# Side-chain substitutions in a minibinder against an S24 family peptidase

The target was an S24 family peptidase from uncultured Sphaerochaeta sp.

Target sequence: MHYCQEQGDSYLSFKGAVISEEIPDGGLSVPIITQRLSAGPGQPWTQADFIEAERLPILGRFIKPWQKENVFAAEVRGDSMTGIQLFDGDMAFFAKGEVEGDGIYVLTVDNEVYIKRVAFNPFDRKVTIKSENDRYEPMIVDCDRVVLVGKVIGWLHHHPY

Starting minibinder sequence: GYPFIIGLYEDAEKNTMRILVISEEEKIYDSELKELAENIKEIAKYYKEVTVYVASDYKVTKKDREKLASYLPGIKVEYVELKDLQ

Modelled complex:
């Protein structure tokens, strides 16, 4: 069920690009975009094109079949999601265009990009944007200011602290 | 340092987490397994169910998996080959 206007394509435009590719042993090869995802203060969206993007192999088995066609990876900056072990420098992977249900999202608010937990209120057209870090307060913003780029499936790291 | 690559796969609808553990190194010290276990326990506080999948076709031995499981009472730890996850 869609509560906000879906505009994910405006931020990750594809013309002739190959996005996710299945690879042997259940793997999925996904493009690494240069846009960093802020688990902190918002930062401007600056990604232009990913046709020549470096690619990340990830395990595809735990990824739902309908998500696999549009998976991207990006580096996370900031500490506002550390409660669930999503750390600065982690590589998050997300399904572009998936906008249904509560979850962790790559999103923009007023063209500033974030990676945060999102909950929807269908009755007042507001979105609650929550950090997974008790030191940070939730934001409640009007749907009109929010673009959901994609739903976070998971993340990788090799330096948990 | 810490030798593990960790993949975390959230299912927000079911409130579950799958954790894939792969070692970059052949020798894994008990202190590293304990550190991994502590990190997993912190994650488990946020989810109804957590399952740990330890990849056997890398350098994590059956003995290492058994040690890890001993530090994670109540958390399912599976020793799997990557081909079996397909």
């Amino acid at each position: 069920m869609h509560y906000c206007q879906e505009q994910g394509d405006s931020y990750l435009s594809f013309k002739g690009a190959v996005i996710s590719e299945e690879i042997p042993d259940g793997g999925l090869s996904v493009p690494i975009i240069t846009q960093r995802l802020s688990a902190g203060p918002g930062q401007p969206w600056t990604q232009a094109d990913f046709i020549e993007a470096e690619r990340l192999p990830i395990l595809g088995r735990f990824i739902k079949p309908w998500q696999k066609e549009n998976v991207f990876a990006a580096e996370v900056r900031g500490d506002s999601m550390t409660g669930i072990q999503l750390f600065d420098g982690d590589m998050a992977f997300f399904a572009k265009g998936e906008v249904e249900g509560d979850g962790i999202y790559v999103l923009t608010v007023d063209n500033e990009v974030y990676i945060k937990r999102v909950a929807f209120n269908p009755f007042d057209r507001k979105v609650t944007i929550k950090s997974e870090n008790d030191r940070y307060e939730p934001m409640i913003v009007d749907c009109d200011r929010v673009v959901l780029v994609g739903k976070v499936i998971g993340w990788l790291h090799h330096h948990p602290y | 340092g810490y030798p593990f690559i960790i993949g975390l796969y959230e299912d927000a609808e079911k409130n579950t987490m799958r954790i894939l553990v792969i070692s970059e190194e052949e020798k894994i010290y008990d202190s590293e397994l304990k550190e991994l276990a502590e990190n997993i326990k912190e994650i488990a506080k946020y989810y109804k169910e957590v399952t740990v999948y330890v990849a056997s076709d890398y350098k994590v031995t059956k003995k290492d998996r058994e040690k890890l499981a001993s530090y994670l009472p109540g958390i399912k730890v599976e020793y799997v080959e990557l081909k079996d996850l397909q």

Nothing was measured in the laboratory: all structures and outcomes here are computational predictions.

## 1. Y2F/E10K/E35Q

The mutant Y2F/E10K/E35Q was predicted to bind far worse than the starting design, which remained the parent sequence. Glu10, in the binder's first strand, had formed a salt bridge with target Arg117, packed against Ile104 and shared a backbone hydrogen bond with Ile153. Lysine lost these interactions and put a positive charge near the arginine. In the binder's N-terminal loop, Phe2 gave up the tyrosine's packing on target Pro160, while Gln35 in the helix lost a marginal contact with the same proline.

The binder also shifted, gaining contact with target Pro57 and Ile58 and losing some at Gly83 and Gln85. Charge repulsion was the likeliest cause of the loss, although the three substitutions were not tested separately.

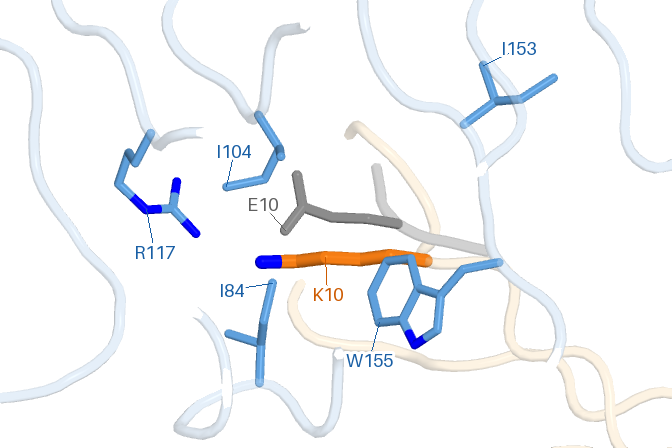
The E10K substitution near target Arg117, Ile104 and Ile153, with the old side chain in gray, the new one in orange and target residues in blue. In every panel, a dashed line is a polar contact in that particular model; the discussion ignores those that don't recur across predictions.

## 2. M17F/E42N/I43V

For M17F/E42N/I43V the prediction was a large loss, and the mutant was set aside. Phe17, in the binder's second strand, rested on target Trp155 as methionine had. In the helix, Val43 kept the isoleucine's contact with target Gln85, and Asn42 was as peripheral as the glutamate before it. Binder Tyr46 lost its packing on target Gly83, while binder Glu13 gained a salt bridge with Lys64. Such modest changes did not readily explain the result, though a rigid ring may have fitted against the tryptophan less well than a flexible chain.

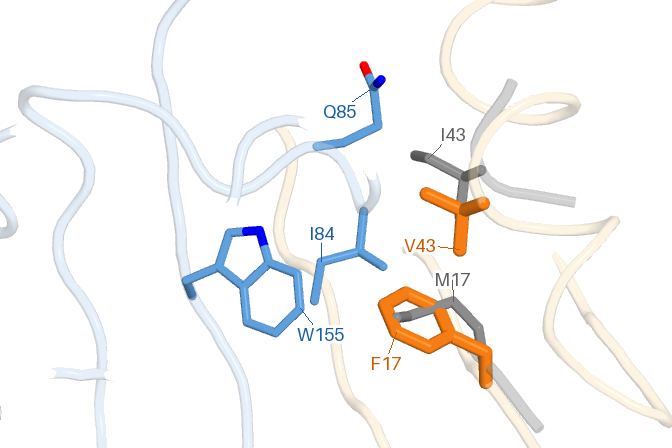
The I43V and M17F substitutions with target Ile84, Gln85 and Trp155.

## 3. E24D

E24D was expected to help, and this mutant became the parent sequence. Glu24, in a binder loop, had only grazed target His158, and the shorter aspartate made no lasting contact. Elsewhere, binder Arg18 gained a hydrogen bond to the backbone of target Phe62. Any benefit therefore seemed indirect, perhaps a small adjustment in how the binder sat.

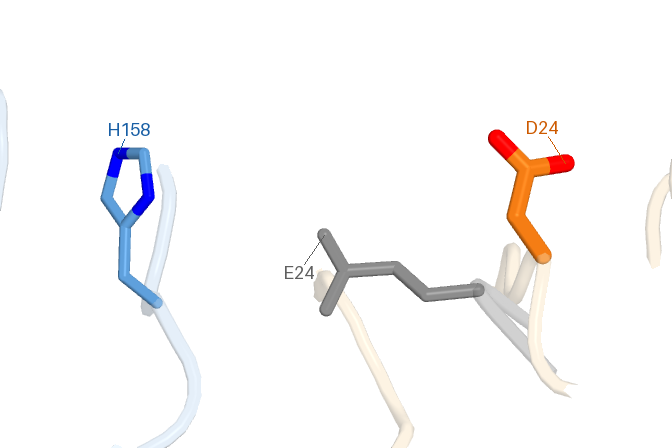
The E24D substitution beside target His158.

## 4. P3E

P3E left predicted binding essentially unchanged and was not kept. Pro3, in the binder's N-terminal loop, had made no stable contact. Glutamate, which unlike proline has a backbone NH, formed a backbone hydrogen bond with target His159 and lay against Pro160. Binder Phe4 also paired with His159, and Tyr2 packed on His158. Extending the contacts along the target's C-terminal tail thus brought no evident return, possibly because ordering two flexible ends has a cost of its own.

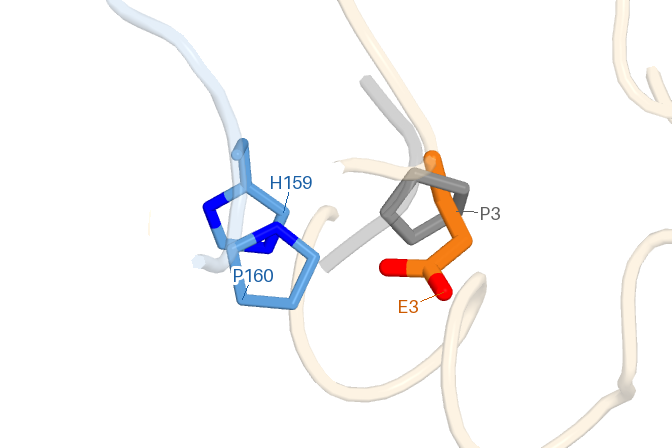
The P3E substitution with target His159 and Pro160.

## 5. Y2S/Y53W/K83Q

The triple mutant Y2S/Y53W/K83Q was predicted to bind worse, so the parent sequence stood. Binder Tyr2 had lain against target His159 and Pro160, whereas the small serine only brushed the tail. Trp53, in the third strand, kept the tyrosine's packing on target Phe62 and reached Arg61 as well. Gln83, in the binder's C-terminal loop, remained at the margin near target Asp25. The hydrogen bond from binder Arg18 to the Phe62 backbone disappeared. The larger ring at position 53 had added contact, but which substitution caused the net loss could not be resolved.

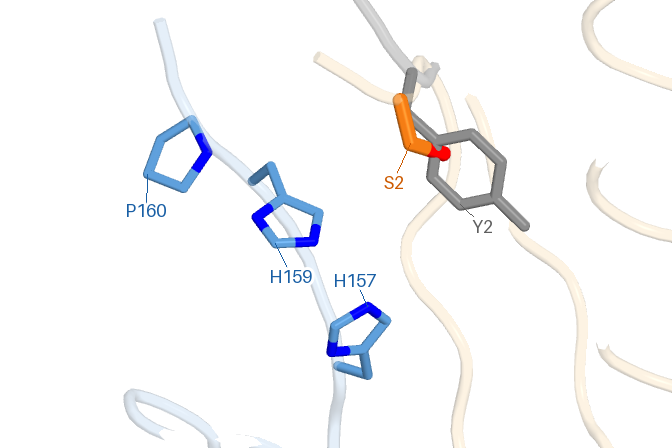
The Y2S substitution near target His157, His159 and Pro160.

## 6. M17V

On its own, M17V was expected to hurt badly, and it was discarded. Binder Met17 had packed on target Trp155, but valine made no steady contact with the target. Methionine's long, pliable, sulfur-containing side chain is well suited to lying against an aromatic ring. Valine, although hydrophobic and favorable in strands, was apparently too short to reach it.

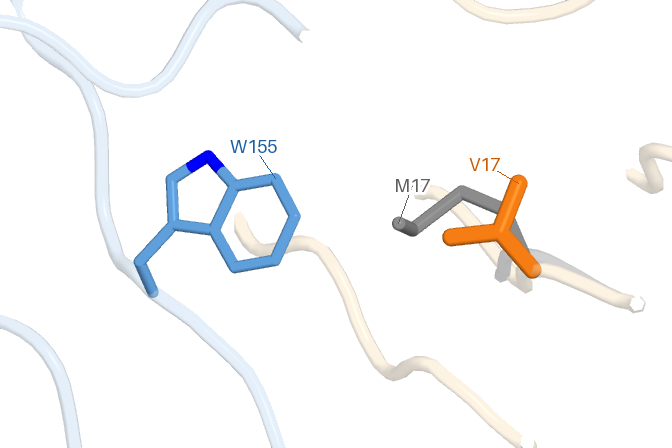
The M17V substitution with target Trp155.

## 7. I6F

A large predicted loss followed I6F, which was not carried forward. Ile6, in the binder's first strand, had shared a backbone hydrogen bond with target His157. Phenylalanine preserved that bond and added packing on the histidine, so the contacts did not explain the outcome. One possibility was that the β-branched isoleucine supported the strand's shape better than the bulkier ring.

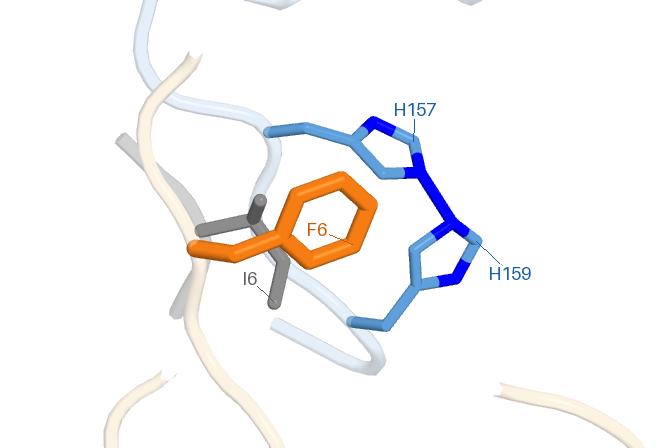
The I6F substitution beside target His157 and His159.

## 8. Y47R/K83Q/Q86R

Y47R/K83Q/Q86R was predicted to bind much worse than the parent sequence and was dropped. Tyr47, in a loop following the binder's helix, had lightly touched target Ile84, Arg117 and Trp155. Arginine there brought a like charge close to Arg117, and neighboring binder Tyr46 lost its packing on Gly83 and Ile84.

At the binder's C-terminus, Gln86 had packed on target Arg61 and hydrogen-bonded to its backbone, whereas Arg86 scarcely reached it. Gln83 gained a backbone hydrogen bond to Arg61, but the bond from binder Arg18 to Phe62 was lost. Both new arginines lay near target arginines, making repulsion a plausible explanation, as it had been for Lys10.

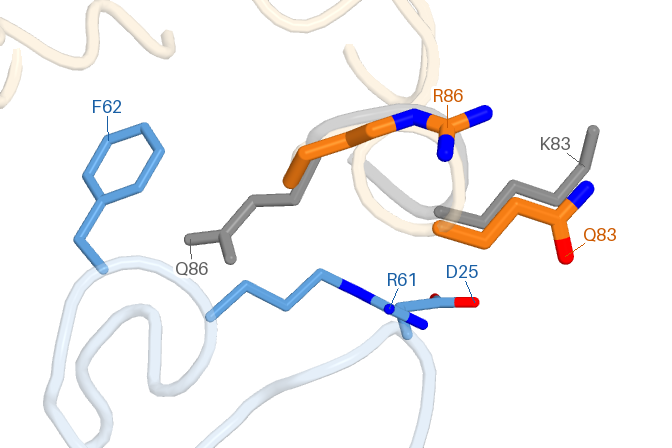
The Q86R and K83Q substitutions with target Asp25, Arg61 and Phe62.

## 9. M17W

The single substitution M17W gave a severe predicted loss, and methionine was retained. With tryptophan replacing the binder side chain that had rested on target Trp155, the complex could no longer be modelled reliably. The indole may simply have been too large. Taken with the valine and phenylalanine mutants, this suggested that position 17 needed reach without the bulk of a ring.

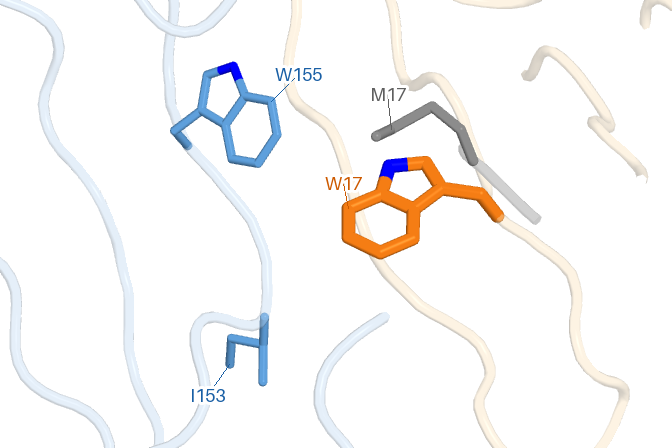
The M17W substitution near target Ile153 and Trp155.

## 10. D11E/N39R/K83V

D11E/N39R/K83V was expected to hurt and did not replace the parent sequence. Asn39, in the binder's helix, had packed against target Gln85, while the longer arginine only skimmed Gln85, Phe87 and Tyr161. Glu11, in the first strand, lost the aspartate's faint contact with target Lys64, and Val83 stayed peripheral. The bond from binder Arg18 to the Phe62 backbone was again absent. Trading a close fit at position 39 for glancing contacts may have contributed, although this was not isolated.

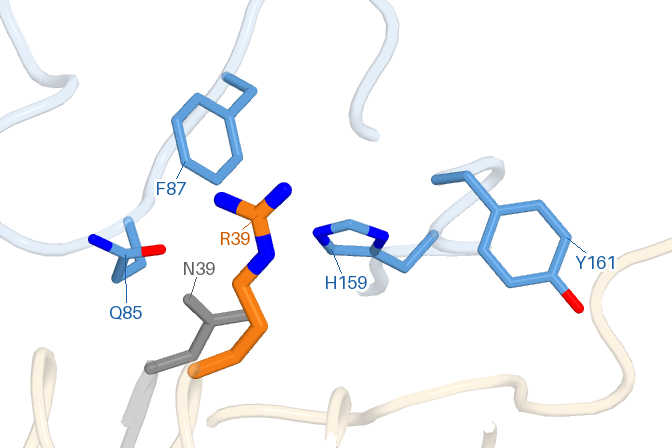
The N39R substitution with target Gln85, Phe87, His159 and Tyr161.

## 11. S23A/E32D/L82I

The mutant S23A/E32D/L82I was predicted to bind better and was adopted as the parent sequence. Neither position 23 in the binder's second strand nor position 32 in its helix engaged the target, before or after. In the C-terminal loop, Ile82 lost the leucine's light contacts with target Asp25, Leu59 and Arg61.

The new interactions arose elsewhere: binder Phe4 packed on target His159, and Ile5 packed on His157 and formed a backbone hydrogen bond to it. The substitutions may have acted through the binder's own conformation. Since the bond from Arg18 to Phe62 vanished here too, it was evidently not required for a favorable prediction.

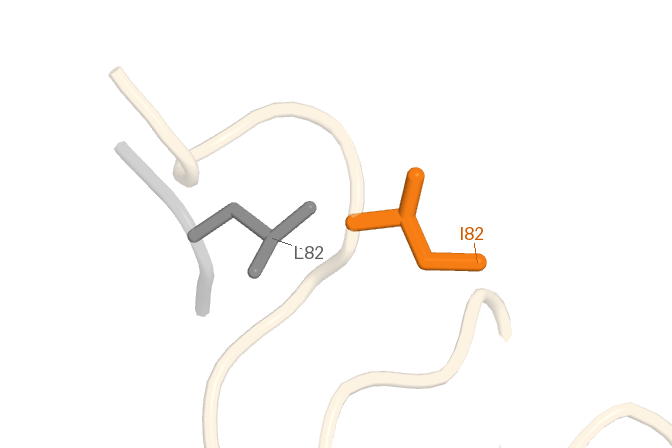
The L82I substitution, with the old binder laid onto the new pose and no target residue close enough to be drawn.

## 12. Y2F/L8N/Y9L

Y2F/L8N/Y9L brought a large predicted loss and was rejected. No trustworthy binding arrangement emerged for it. Binder Tyr2 had no steady contact in the parent sequence, but the other two residues were central to the first strand. Leu8 had paired with the backbone of target Trp155 and packed on Trp155 and His157, while Tyr9 had lain against Leu59, Phe62 and Phe93. Asparagine is short and a poor strand former, and leucine offers less surface than tyrosine to an aromatic patch. Either substitution, or both, could have undermined the strand pairing.

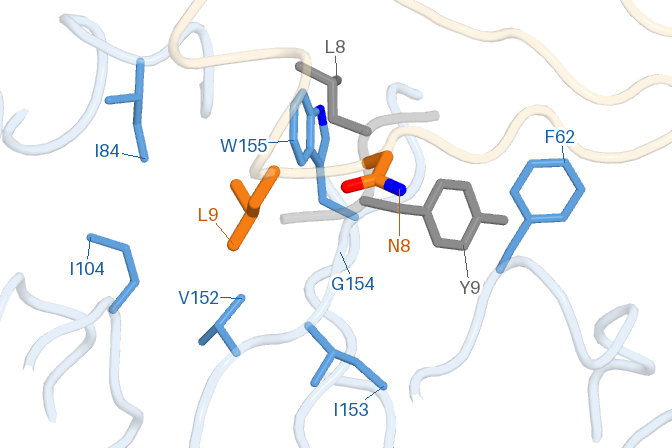
The Y9L and L8N substitutions with target Phe62, Ile153, Gly154 and Trp155.

## 13. Y2N

Y2N made no appreciable difference to predicted binding, and the parent sequence was kept. Neither tyrosine nor asparagine at this loop position held a contact with the target. The aromatic ring was dispensable in this background, which hinted that the earlier losses involving position 2 owed more to the accompanying substitutions.

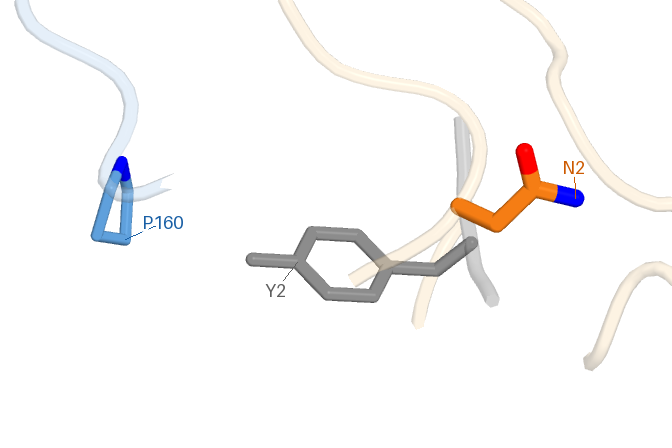
The Y2N substitution near target Pro160.

## 14. D24E

The reversion D24E was predicted to be neutral, so aspartate stayed. Neither acidic side chain engaged the target from this binder loop, although binder Phe4 gained packing on target Pro160. The earlier advantage of aspartate thus appeared to depend on the surrounding sequence.

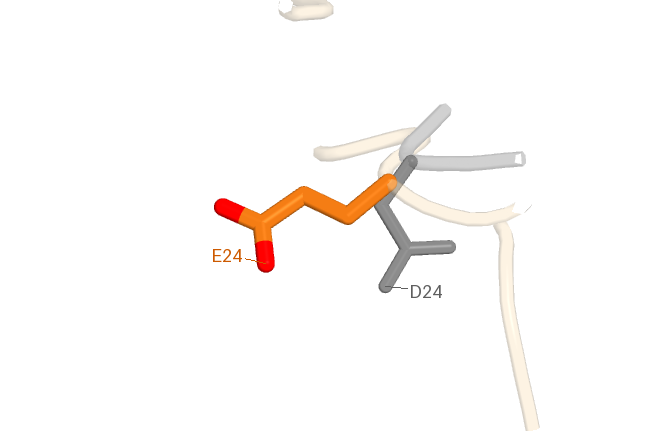
The D24E substitution, with no target residue close enough to be drawn.

## 15. G7L/L8H/E26D

G7L/L8H/E26D yielded a predicted gain, and the mutant became the parent sequence. Gly7, in the binder's first strand, had made only slight contact with target Trp155 and Leu156. Leucine supplied a side chain that packed against Ile58, Phe93 and Leu156, a hydrophobic patch that glycine could not fill. His8 kept the backbone pairing and packing with Trp155 and added hydrogen bonds to its backbone and side chain, while giving up the leucine's packing on His157. Loop position 26 remained out of contact.

Binder Tyr2 now lay against target His158, Pro160 and Tyr161, and the contacts that Phe4 and Ile5 had made with His159 and His157 were lost. Both strand substitutions offered credible reasons for the gain, but neither was tested alone. His8 did show that a polar residue could be accommodated where asparagine had been tried.

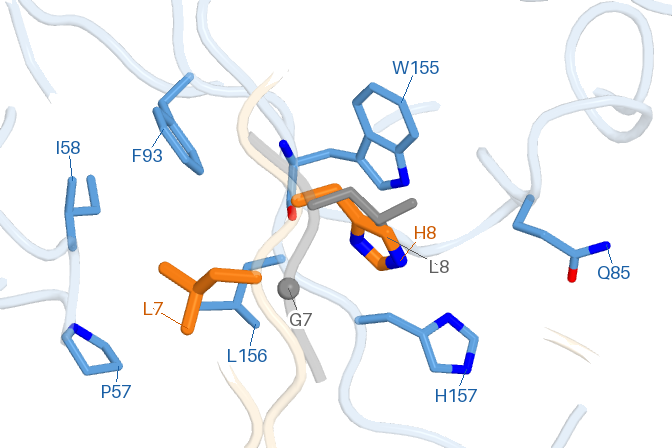
The L8H and G7L substitutions with target Ile58, Phe93, Trp155, Leu156 and His157.

## 16. Q86M

Q86M was expected neither to help nor to hurt, and it was not retained. The binder's terminal glutamine had been in loose contact with target Asp25 and Gly26, whereas methionine packed on Pro57. Meanwhile, binder Tyr2 and Ile6 lost packing on His158 and His157, respectively. The new hydrophobic contact was perhaps too peripheral to matter, or was offset by those losses.

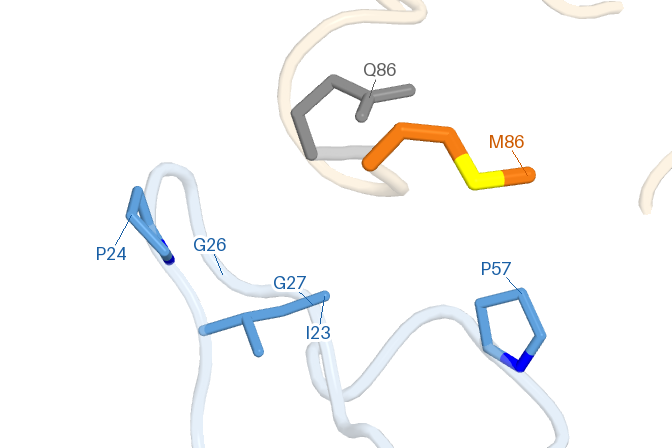
The Q86M substitution near target Gly26 and Pro57.

## The final design and the target's preferences

The best design was mutant 15, which carried G7L/L8H/S23A/E24D/E26D/E32D/L82I relative to the start. It was predicted to bind far better than the starting design, and its interface was modelled with confidence.

Final sequence: GYPFIILHYEDAEKNTMRILVIADEDKIYDSDLKELAENIKEIAKYYKEVTVYVASDYKVTKKDREKLASYLPGIKVEYVEIKDLQ

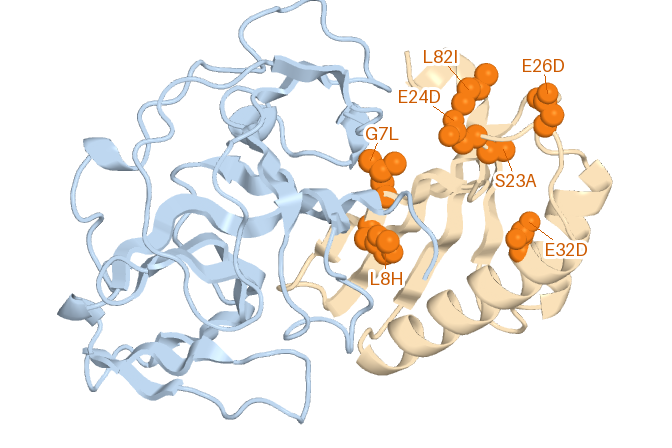
The whole final complex, with the target in pale blue, the binder in pale orange and side chains that differ from the start as orange spheres.

The predictions favored a binder strand paired with the target's C-terminal strand, through backbone hydrogen bonds from binder positions 6, 8 and 10 to target His157, Trp155 and Ile153. Along it, the preferred design had isoleucine at 6, a hydrophobic leucine at 7 against Ile58, Phe93 and Leu156, and a histidine at 8 that both packed on Trp155 and hydrogen-bonded to it. An aromatic Tyr9 met Phe62 and Phe93, and an acidic Glu10 complemented Arg117. The evidence for positions 7 to 10 came only from combined substitutions.

In the second strand, the clearest preference was for a long, flexible methionine at 17 against target Trp155. Binder Arg18 and Tyr53 covered Phe62, Leu20 and Leu85 met Leu59, and the helix residues Asn39, Ile43 and Tyr46 lay along target Gly83 to Gln85.

The predictions argued against a shorter or aromatic residue at 17, phenylalanine at 6 and, less directly, positive charge near target Arg117 or Arg61. Extra contacts made by the binder's two ends brought no predicted benefit on their own.